The target is a bacterial CarD-like/TRCF RNAP-interacting domain-containing protein.

Target sequence: MFSLFEKVVYPGHGVAQISGIVEKNVAGKTTQFFELKFLNRDMTILIPIDNLISVGIRKLSSDHNINKILKMLAEPVKQTVPELTTSNWNKRNKRYKSELIKGDLNEICKIYKDLLYIAQHKELSFGEKNLLQQTEAIMAQEISIVKGINEQQAIAHLRSLCDNNNNHPCLM

Starting minibinder sequence: QSEALQIMIDHLEKIFPDDEEKLEEAKELAEELFEKAKGSKDKEKSAADISEETYKKLGVDPSKIIFIIFKNQ

Modelled complex:
Amino acid sequence: MFSLFEKVVYPGHGVAQISGIVEKNVAGKTTQFFELKFLNRDMTILIPIDNLISVGIRKLSSDHNINKILKMLAEPVKQTVPELTTSNWNKRNKRYKSELIKGDLNEICKIYKDLLYIAQHKELSFGEKNLLQQTEAIMAQEISIVKGINEQQAIAHLRSLCDNNNNHPCLM
Amino acid sequence: QSEALQIMIDHLEKIFPDDEEKLEEAKELAEELFEKAKGSKDKEKSAADISEETYKKLGVDPSKIIFIIFKNQ
Repeated sequence: MFSLFEKVVYPGHGVAQISGIVEKNVAGKTTQFFELKFLNRDMTILIPIDNLISVGIRKLSSDHNINKILKMLAEPVKQTVPELTTSNWNKRNKRYKSELIKGDLNEICKIYKDLLYIAQHKELSFGEKNLLQQTEAIMAQEISIVKGINEQQAIAHLRSLCDNNNNHPCLM
Repeated sequence: QSEALQIMIDHLEKIFPDDEEKLEEAKELAEELFEKAKGSKDKEKSAADISEETYKKLGVDPSKIIFIIFKNQ
């Protein structure tokens, strides 16, 4: 399913490359691991070859699927702001963090749009600002790699699409 | 280093999705072990060793273990 030197996505943390296979003895059993090196930082993760899917590792999105994400960003907000009131922002923040670690780019895009829309109506909390930055960075990195552009170009494109849908973000 | 801890925590959440008590125990253990490694002058200890020690103490199925290797200077 996965090949050496293939670029893959680690959910919630970004793009890595399969750089090799190593063996380790774990609890008396010799197990083979893929070595995943993250592209933007000096960190490596060893994951059992048979467990990449259960960890949530996925292949890069296709160009077609990235274009769908870009279309979602450009779309106007379809629903009204349902969460301008009350103390449910803690519950929402916990839900967003849970979705982040699942790594579904469509859900990450929805979170990004939600936070940008909320930012138009109130100041984001420190945690919400961090989530906004995280979702932007995750999308920008994957888009940049799939489209063959640098990450700053991807960020600028994301922000431009959101400005056009009448949601002006308050970004850090 | 703090990102390595966060990756470990995220993975623990996938291992213990329905057991909040065990998940909290696992998170506290991981935080403790990462803090001990950070305060140590022993630069030979790696995140791989920390990961393995964490899983061993928690009794996690060996097939679900991941190892995190980060720069230790």

All structures and outcomes described here come from computational prediction rather than measurement.

The first candidate combines K14Y, in the binder's first helix, with I69K, in its strand, and is predicted to be tolerated, ranking level with the starting design. Y14 trades the lysine's hydrogen bonds to the backbone of target V55 and I101 for one to S54. K69 keeps the backbone pairing with target T44 and still lies against L46, perhaps because lysine's long aliphatic stem can stand in for isoleucine. The starting design remains the running best.

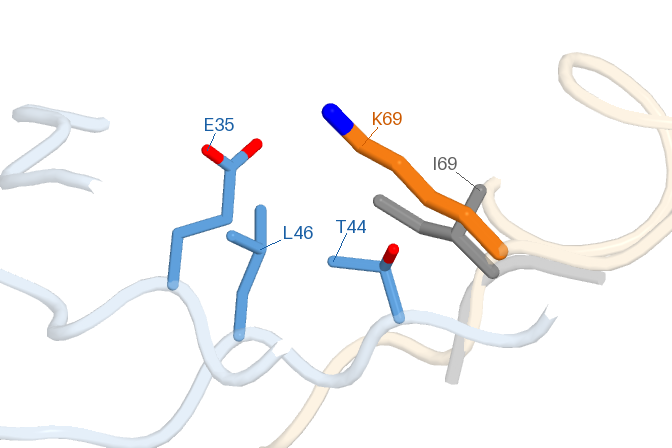
I69K is shown with the old side chain in gray, the new one in orange and target E35, T44 and L46 in blue. Each close-up shows one of several predicted models, with close polar atoms joined by dashes; the description keeps to bonds found in a majority of the models.

With I7K and E13D, both in the first helix, computed binding goes down sharply, and the binder can no longer be placed reliably. The original I7 nestles among target Y10, H13, F38, M43 and I45, whereas E13 only grazes target I101. Putting a charge into that largely hydrophobic pocket is the likelier cause, although the pair does not isolate it.

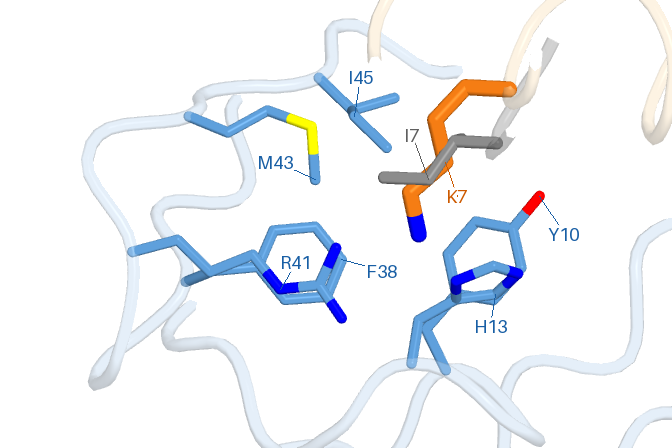
I7K is shown with target Y10, H13, F38, R41, M43 and I45.

S63Y, I69Y and F70N, in and around the binder's strand, leave the modelled interaction essentially unchanged. Residue 63 hydrogen-bonds to target N51 through its backbone, so the bond survives the new side chain. Y69 keeps the pairing with target T44 and the contact with L46 and adds a hydrogen bond to K24, while residue 70 stays peripheral. None is carried forward.

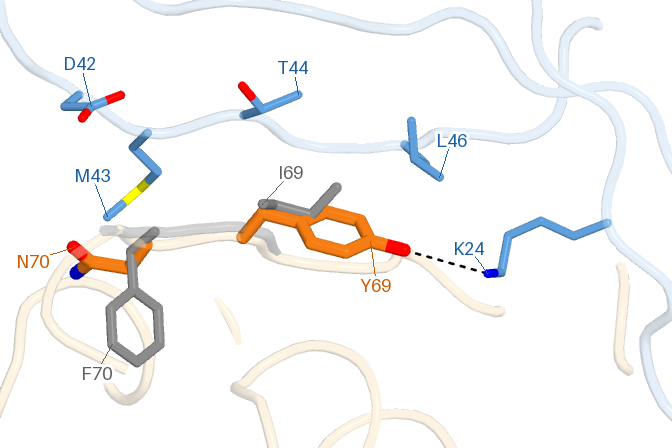
I69Y and F70N are shown with target K24, D42, M43, T44 and L46.

The candidate carrying E13Y, I66S and K71R is expected to be a much weaker binder and has no dependable predicted pose. I66, in the loop before the strand, normally rests against target I45 and I47, and K71, in the loop after it, forms a salt bridge with target D42. A small, polar serine probably covers the isoleucines poorly, but the other substitutions may contribute.

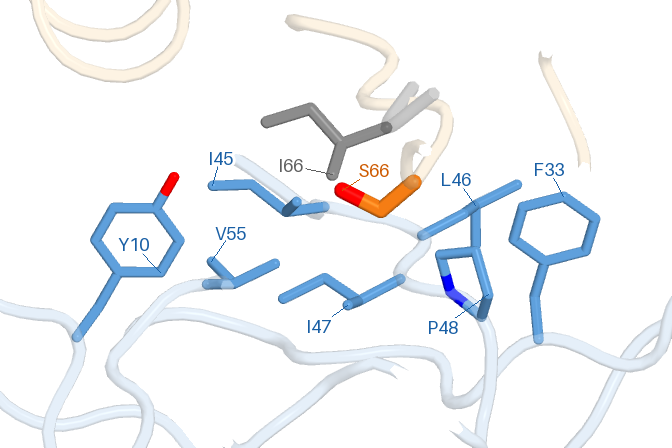
I66S, laid onto the earlier design's pose, is shown with target Y10, F33, I45, L46, I47, P48 and V55.

D10F in the first helix and I68P in the strand are together predicted to be severely damaging. F10 spreads over target Y10, P11, G12, H13 and I101 but cannot make the aspartate's hydrogen bond to H13, and binder I7 loses touch with target Y10 and F38. P68 gives up the contact with target M43. The bulky ring may displace the helix, and proline may distort the strand.

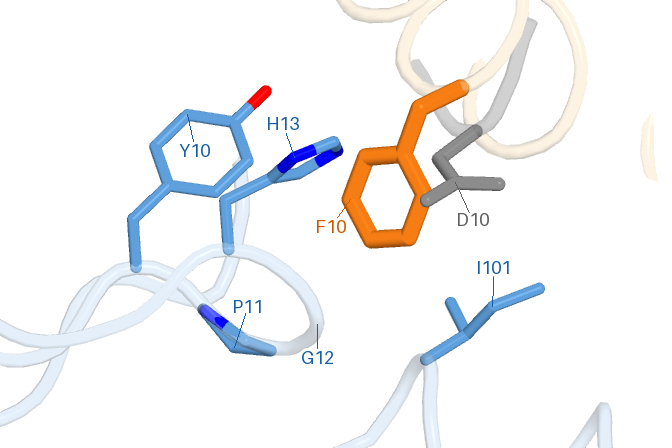
D10F is shown with target Y10, P11, G12, H13 and I101.

When the strand receives F67Y and I69F, computed binding goes up, and this candidate becomes the running best. Y67 retains target K24, F33 and L46 but leaves V26, while F69 still covers L46. Both keep their backbone pairing, and binder K71 exchanges its salt bridge with target D42 for a backbone hydrogen bond. Aromatic rings may suit this face of the target's sheet, and the strand pairing now runs further, though neither substitution can be credited alone.

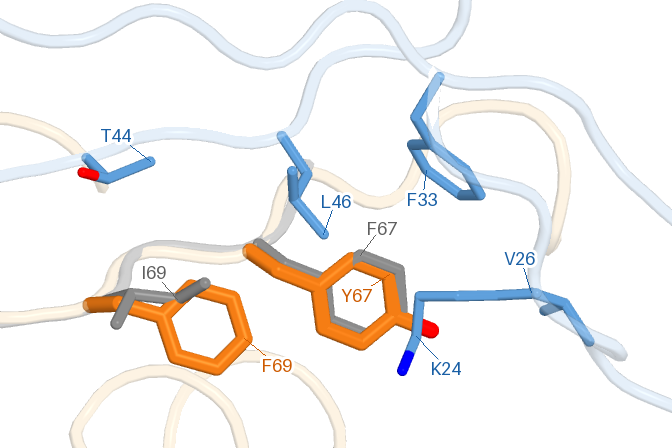
F67Y and I69F are shown with target K24, V26, F33, T44 and L46.

E3P, S63E and K71N rank about the same as the running best and are not kept. Near the start of the first helix, P3 loses the salt bridge with target R41 but still touches R41 and M43. In the loops, E63 gains a salt bridge with target K29, and N71 adds a hydrogen bond to target D42. These gains and losses may cancel, or each may matter little.

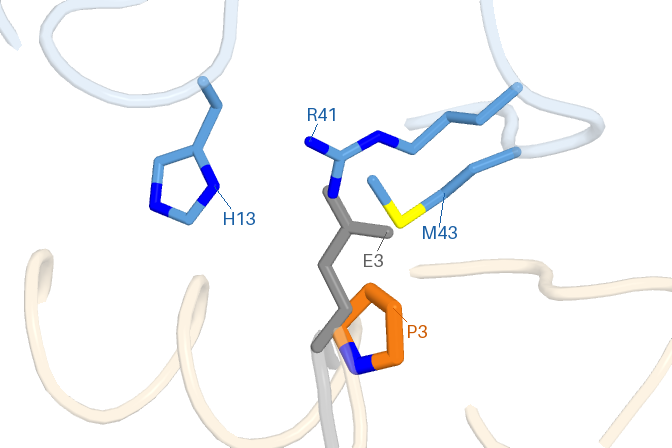
E3P is shown with target H13, R41 and M43.

The loop substitutions K64Q and F70P are predicted to be advantageous, and both pass into the running best. Residue 64 only skims target N51 before and after, and P70 has less contact with target M43 than the phenylalanine had. Elsewhere, binder E3 gains a hydrogen bond to target H13, I7 reaches target F38 and F69 reaches target T44, while I66 and I68 lose some packing. Proline may steady the backbone at the end of the strand, but the local contacts do not explain the gain.

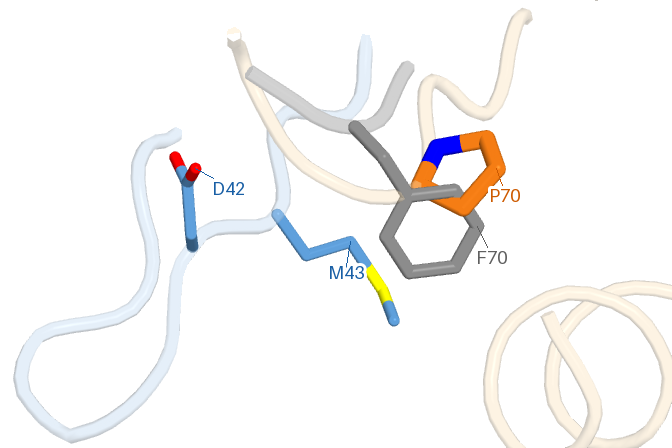
F70P is shown with target D42 and M43.

With S63D and Y67F, the modelled interaction gets weaker. D63 preserves the backbone bond to target N51, and F67 recovers target V26 while keeping its other partners. Binder P62 slips away from target A27, but the contacts offer no clear reason for the decline, and the running best stands.

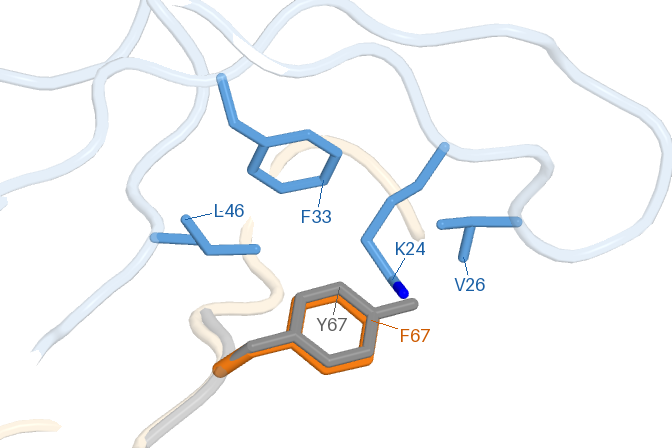
Y67F is shown with target K24, V26, F33 and L46.

The pair E3A and I66A ranks far lower. A3 loses the salt bridge with target R41 and the hydrogen bond to H13, and A66 is too short to rest against target I47. Binder D10 and K14 also let go of target I101. Since proline was tolerated at position 3 and both smaller residues at 66 accompany large losses, the missing hydrophobic bulk at 66 is the stronger suspect.

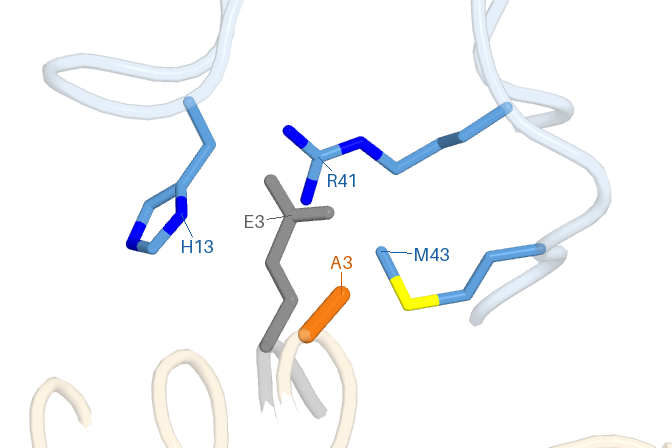
E3A is shown with target H13, R41 and M43.

E3A, Q6E and I7L, all in the first helix, leave computed binding about where it was, so the running best is retained. L7 touches the same pocket residues as the isoleucine, as might be expected of a similarly sized hydrophobic side chain, and E6 draws back from target H13. A3 again lacks the salt bridge with target R41, which further implicates I66A in the previous candidate.

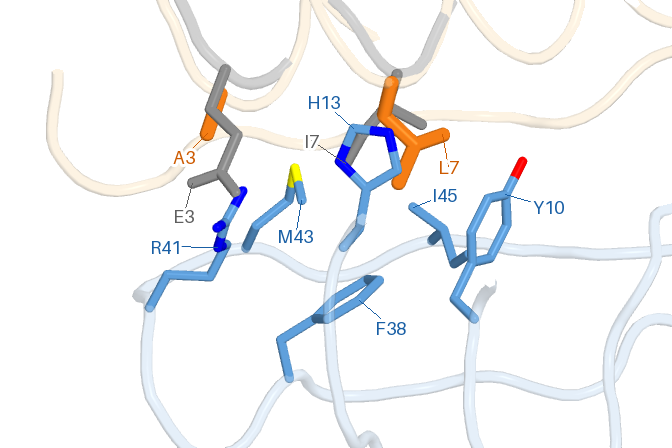
I7L and E3A are shown with target Y10, H13, F38, R41, M43 and I45.

The combination of E3M and E13D is predicted to be tolerated, without displacing the running best. M3 replaces the glutamate's polar bonds with packing against target H13, F38, R41 and M43, and D13 makes no lasting contact. That E13D causes no evident harm here points to I7K as the source of the earlier collapse.

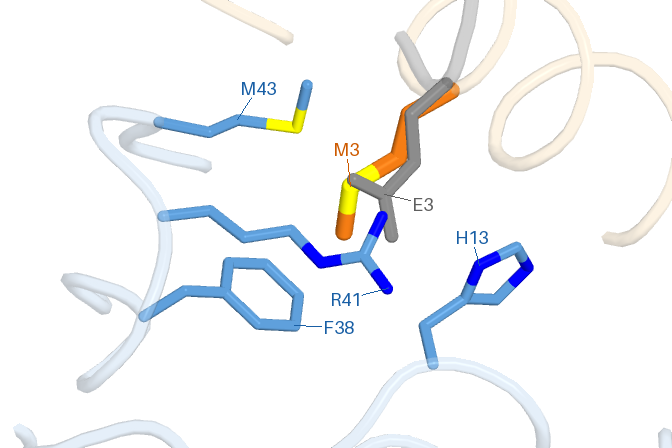
E3M is shown with target H13, F38, R41 and M43.

A4M in the first helix, together with S63Y, gives a candidate expected to be a weaker binder. M4 now reaches target M43, and Y63 keeps the backbone bond to target N51, but hydrogen bonds from binder E3 to target H13 and from binder K14 to target I101 disappear. S63Y was tolerated in another combination, so the larger residue at 4 may be nudging the helix out of place.

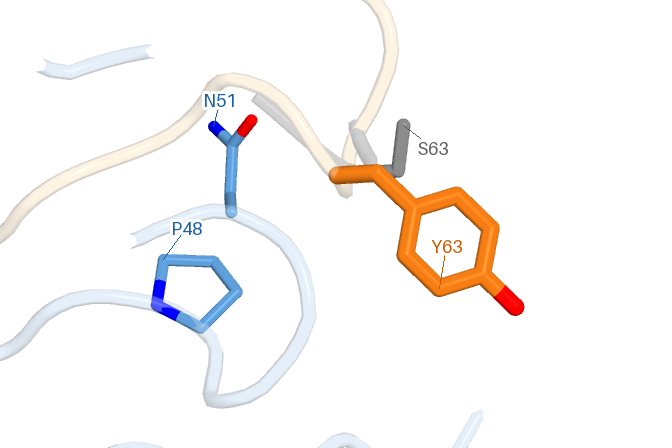
S63Y is shown with target P48 and N51.

With I65M, Y67F and I68A, the modelled interaction gets stronger, and all three enter the running best. M65, in the loop before the strand, settles against target V26, which the isoleucine only brushed. Binder F67 and P62 join it there, and binder E52 forms a salt bridge with target K24. A68 gives up packing against target I45. A hydrophobic cluster around V26 plausibly helps, although Y67F also appeared in a lower-ranking candidate and cannot be assumed to be the cause.

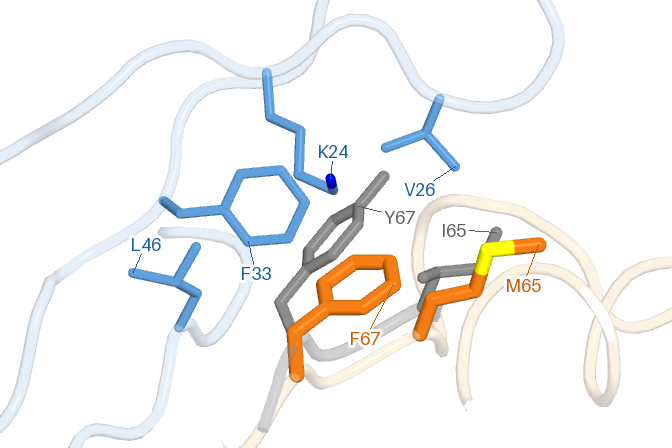
Y67F and I65M are shown with target K24, V26, F33 and L46.

Computed binding goes down with M65Y and Q73R. Y65 still touches target V26, but binder P62 shifts from V26 to A27, and the salt bridge between binder E52 and target K24 is lost. The terminal residue 73 has no stable contact in either form, so the rigid ring at 65 may be disturbing its neighbours.

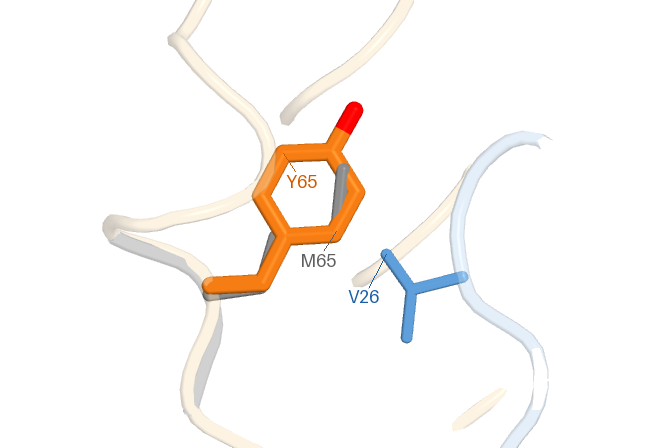
M65Y is shown with target V26.

D10T and M65L are predicted to be heavily damaging. T10 loses the hydrogen bond to target H13 and most of its contact with I101, on which binder E13 and K14 also loosen their hold. L65 stays against target V26, but binder P62 again leaves it. Both replacements of D10 accompany large losses, suggesting that its bond to H13 matters, though neither is tested alone.

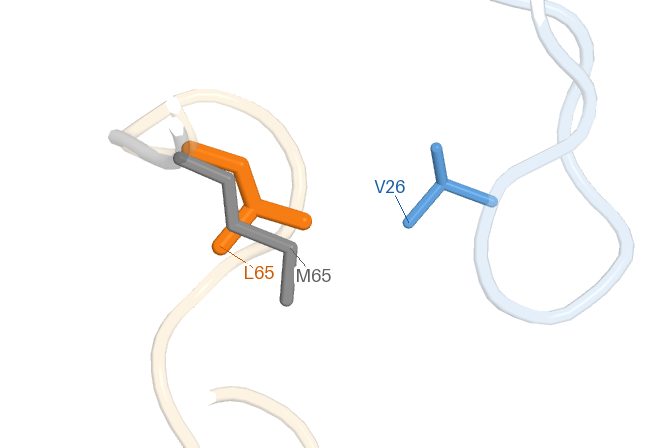
M65L is shown with target V26.

The candidate with K14R and P70L ranks lower. R14 gains a hydrogen bond to target Y10 and keeps the one to the backbone of V55, but loses the one to I101. L70 makes only glancing contact with target M43, against which the proline rests in the running best. Either change could be responsible.

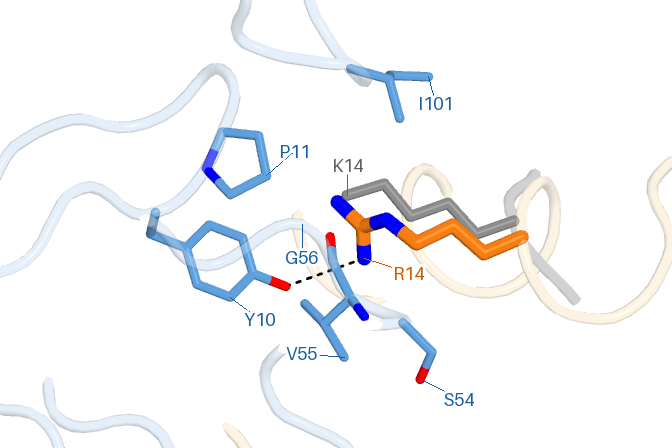
K14R is shown with target Y10, P11, S54, V55, G56 and I101.

P70V and K71H also make the modelled interaction weaker. V70 maintains contact with target M43, and H71 pairs with the backbone of target D42 and hydrogen-bonds to T44. The contacts do not account for the loss, but both departures from P70 rank lower, consistent with a benefit from its constrained backbone.

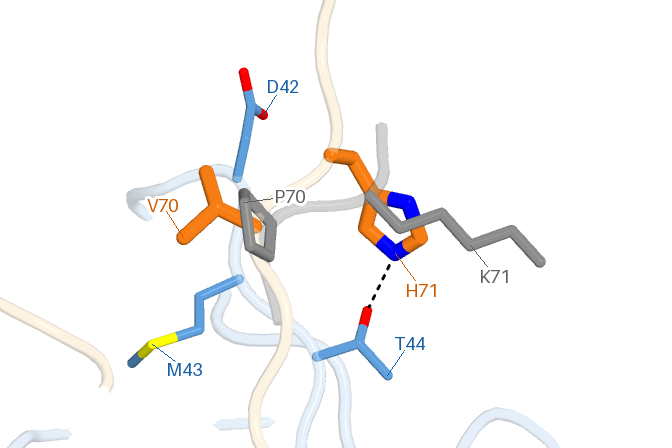
K71H and P70V are shown with target D42, M43 and T44.

The best design overall is therefore the one that acquired I65M, Y67F and I68A. It differs from the start by K64Q, I65M, I68A, I69F and F70P, ranks far higher, and has a confidently predicted interface.

Final sequence: QSEALQIMIDHLEKIFPDDEEKLEEAKELAEELFEKAKGSKDKEKSAADISEETYKKLGVDPSQMIFAFPKNQ

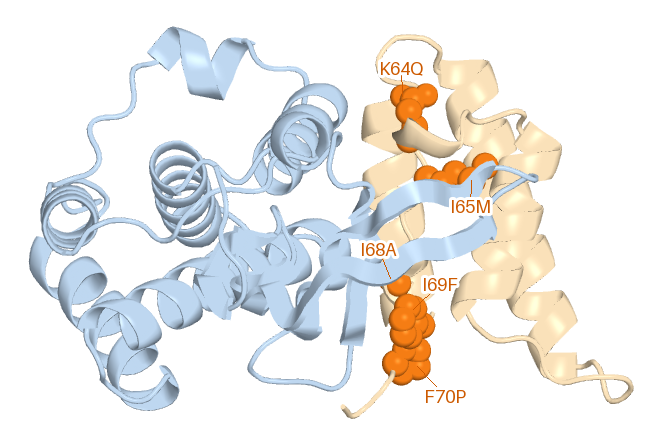
The final complex is shown with the target in pale blue, the binder in pale orange and the side chains that differ from the start as orange spheres.

For this target, the predictions favor a binder that combines a helix with a paired strand. The helix wants isoleucine or leucine at 7, in the pocket around target Y10, H13, M43 and I45, and aspartate at 10 to hydrogen-bond with target H13. Lysine at 14 reaches the backbone of target V55 and I101, although tyrosine is tolerated, and position 3 accepts varied side chains. The strand pairs with target L46 and T44 through positions 67 and 69, where aromatic residues are favored. Around it, the preferred residues are methionine at 65 against target V26, isoleucine at 66 against target I45 and I47, and proline at 70.

Because the substitutions were made in groups, these preferences are inferences. The predictions argue most strongly against a charge at 7, a small residue at 66 and replacement of D10, and they also cast doubt on proline at 68, within the strand, and added bulk at 4.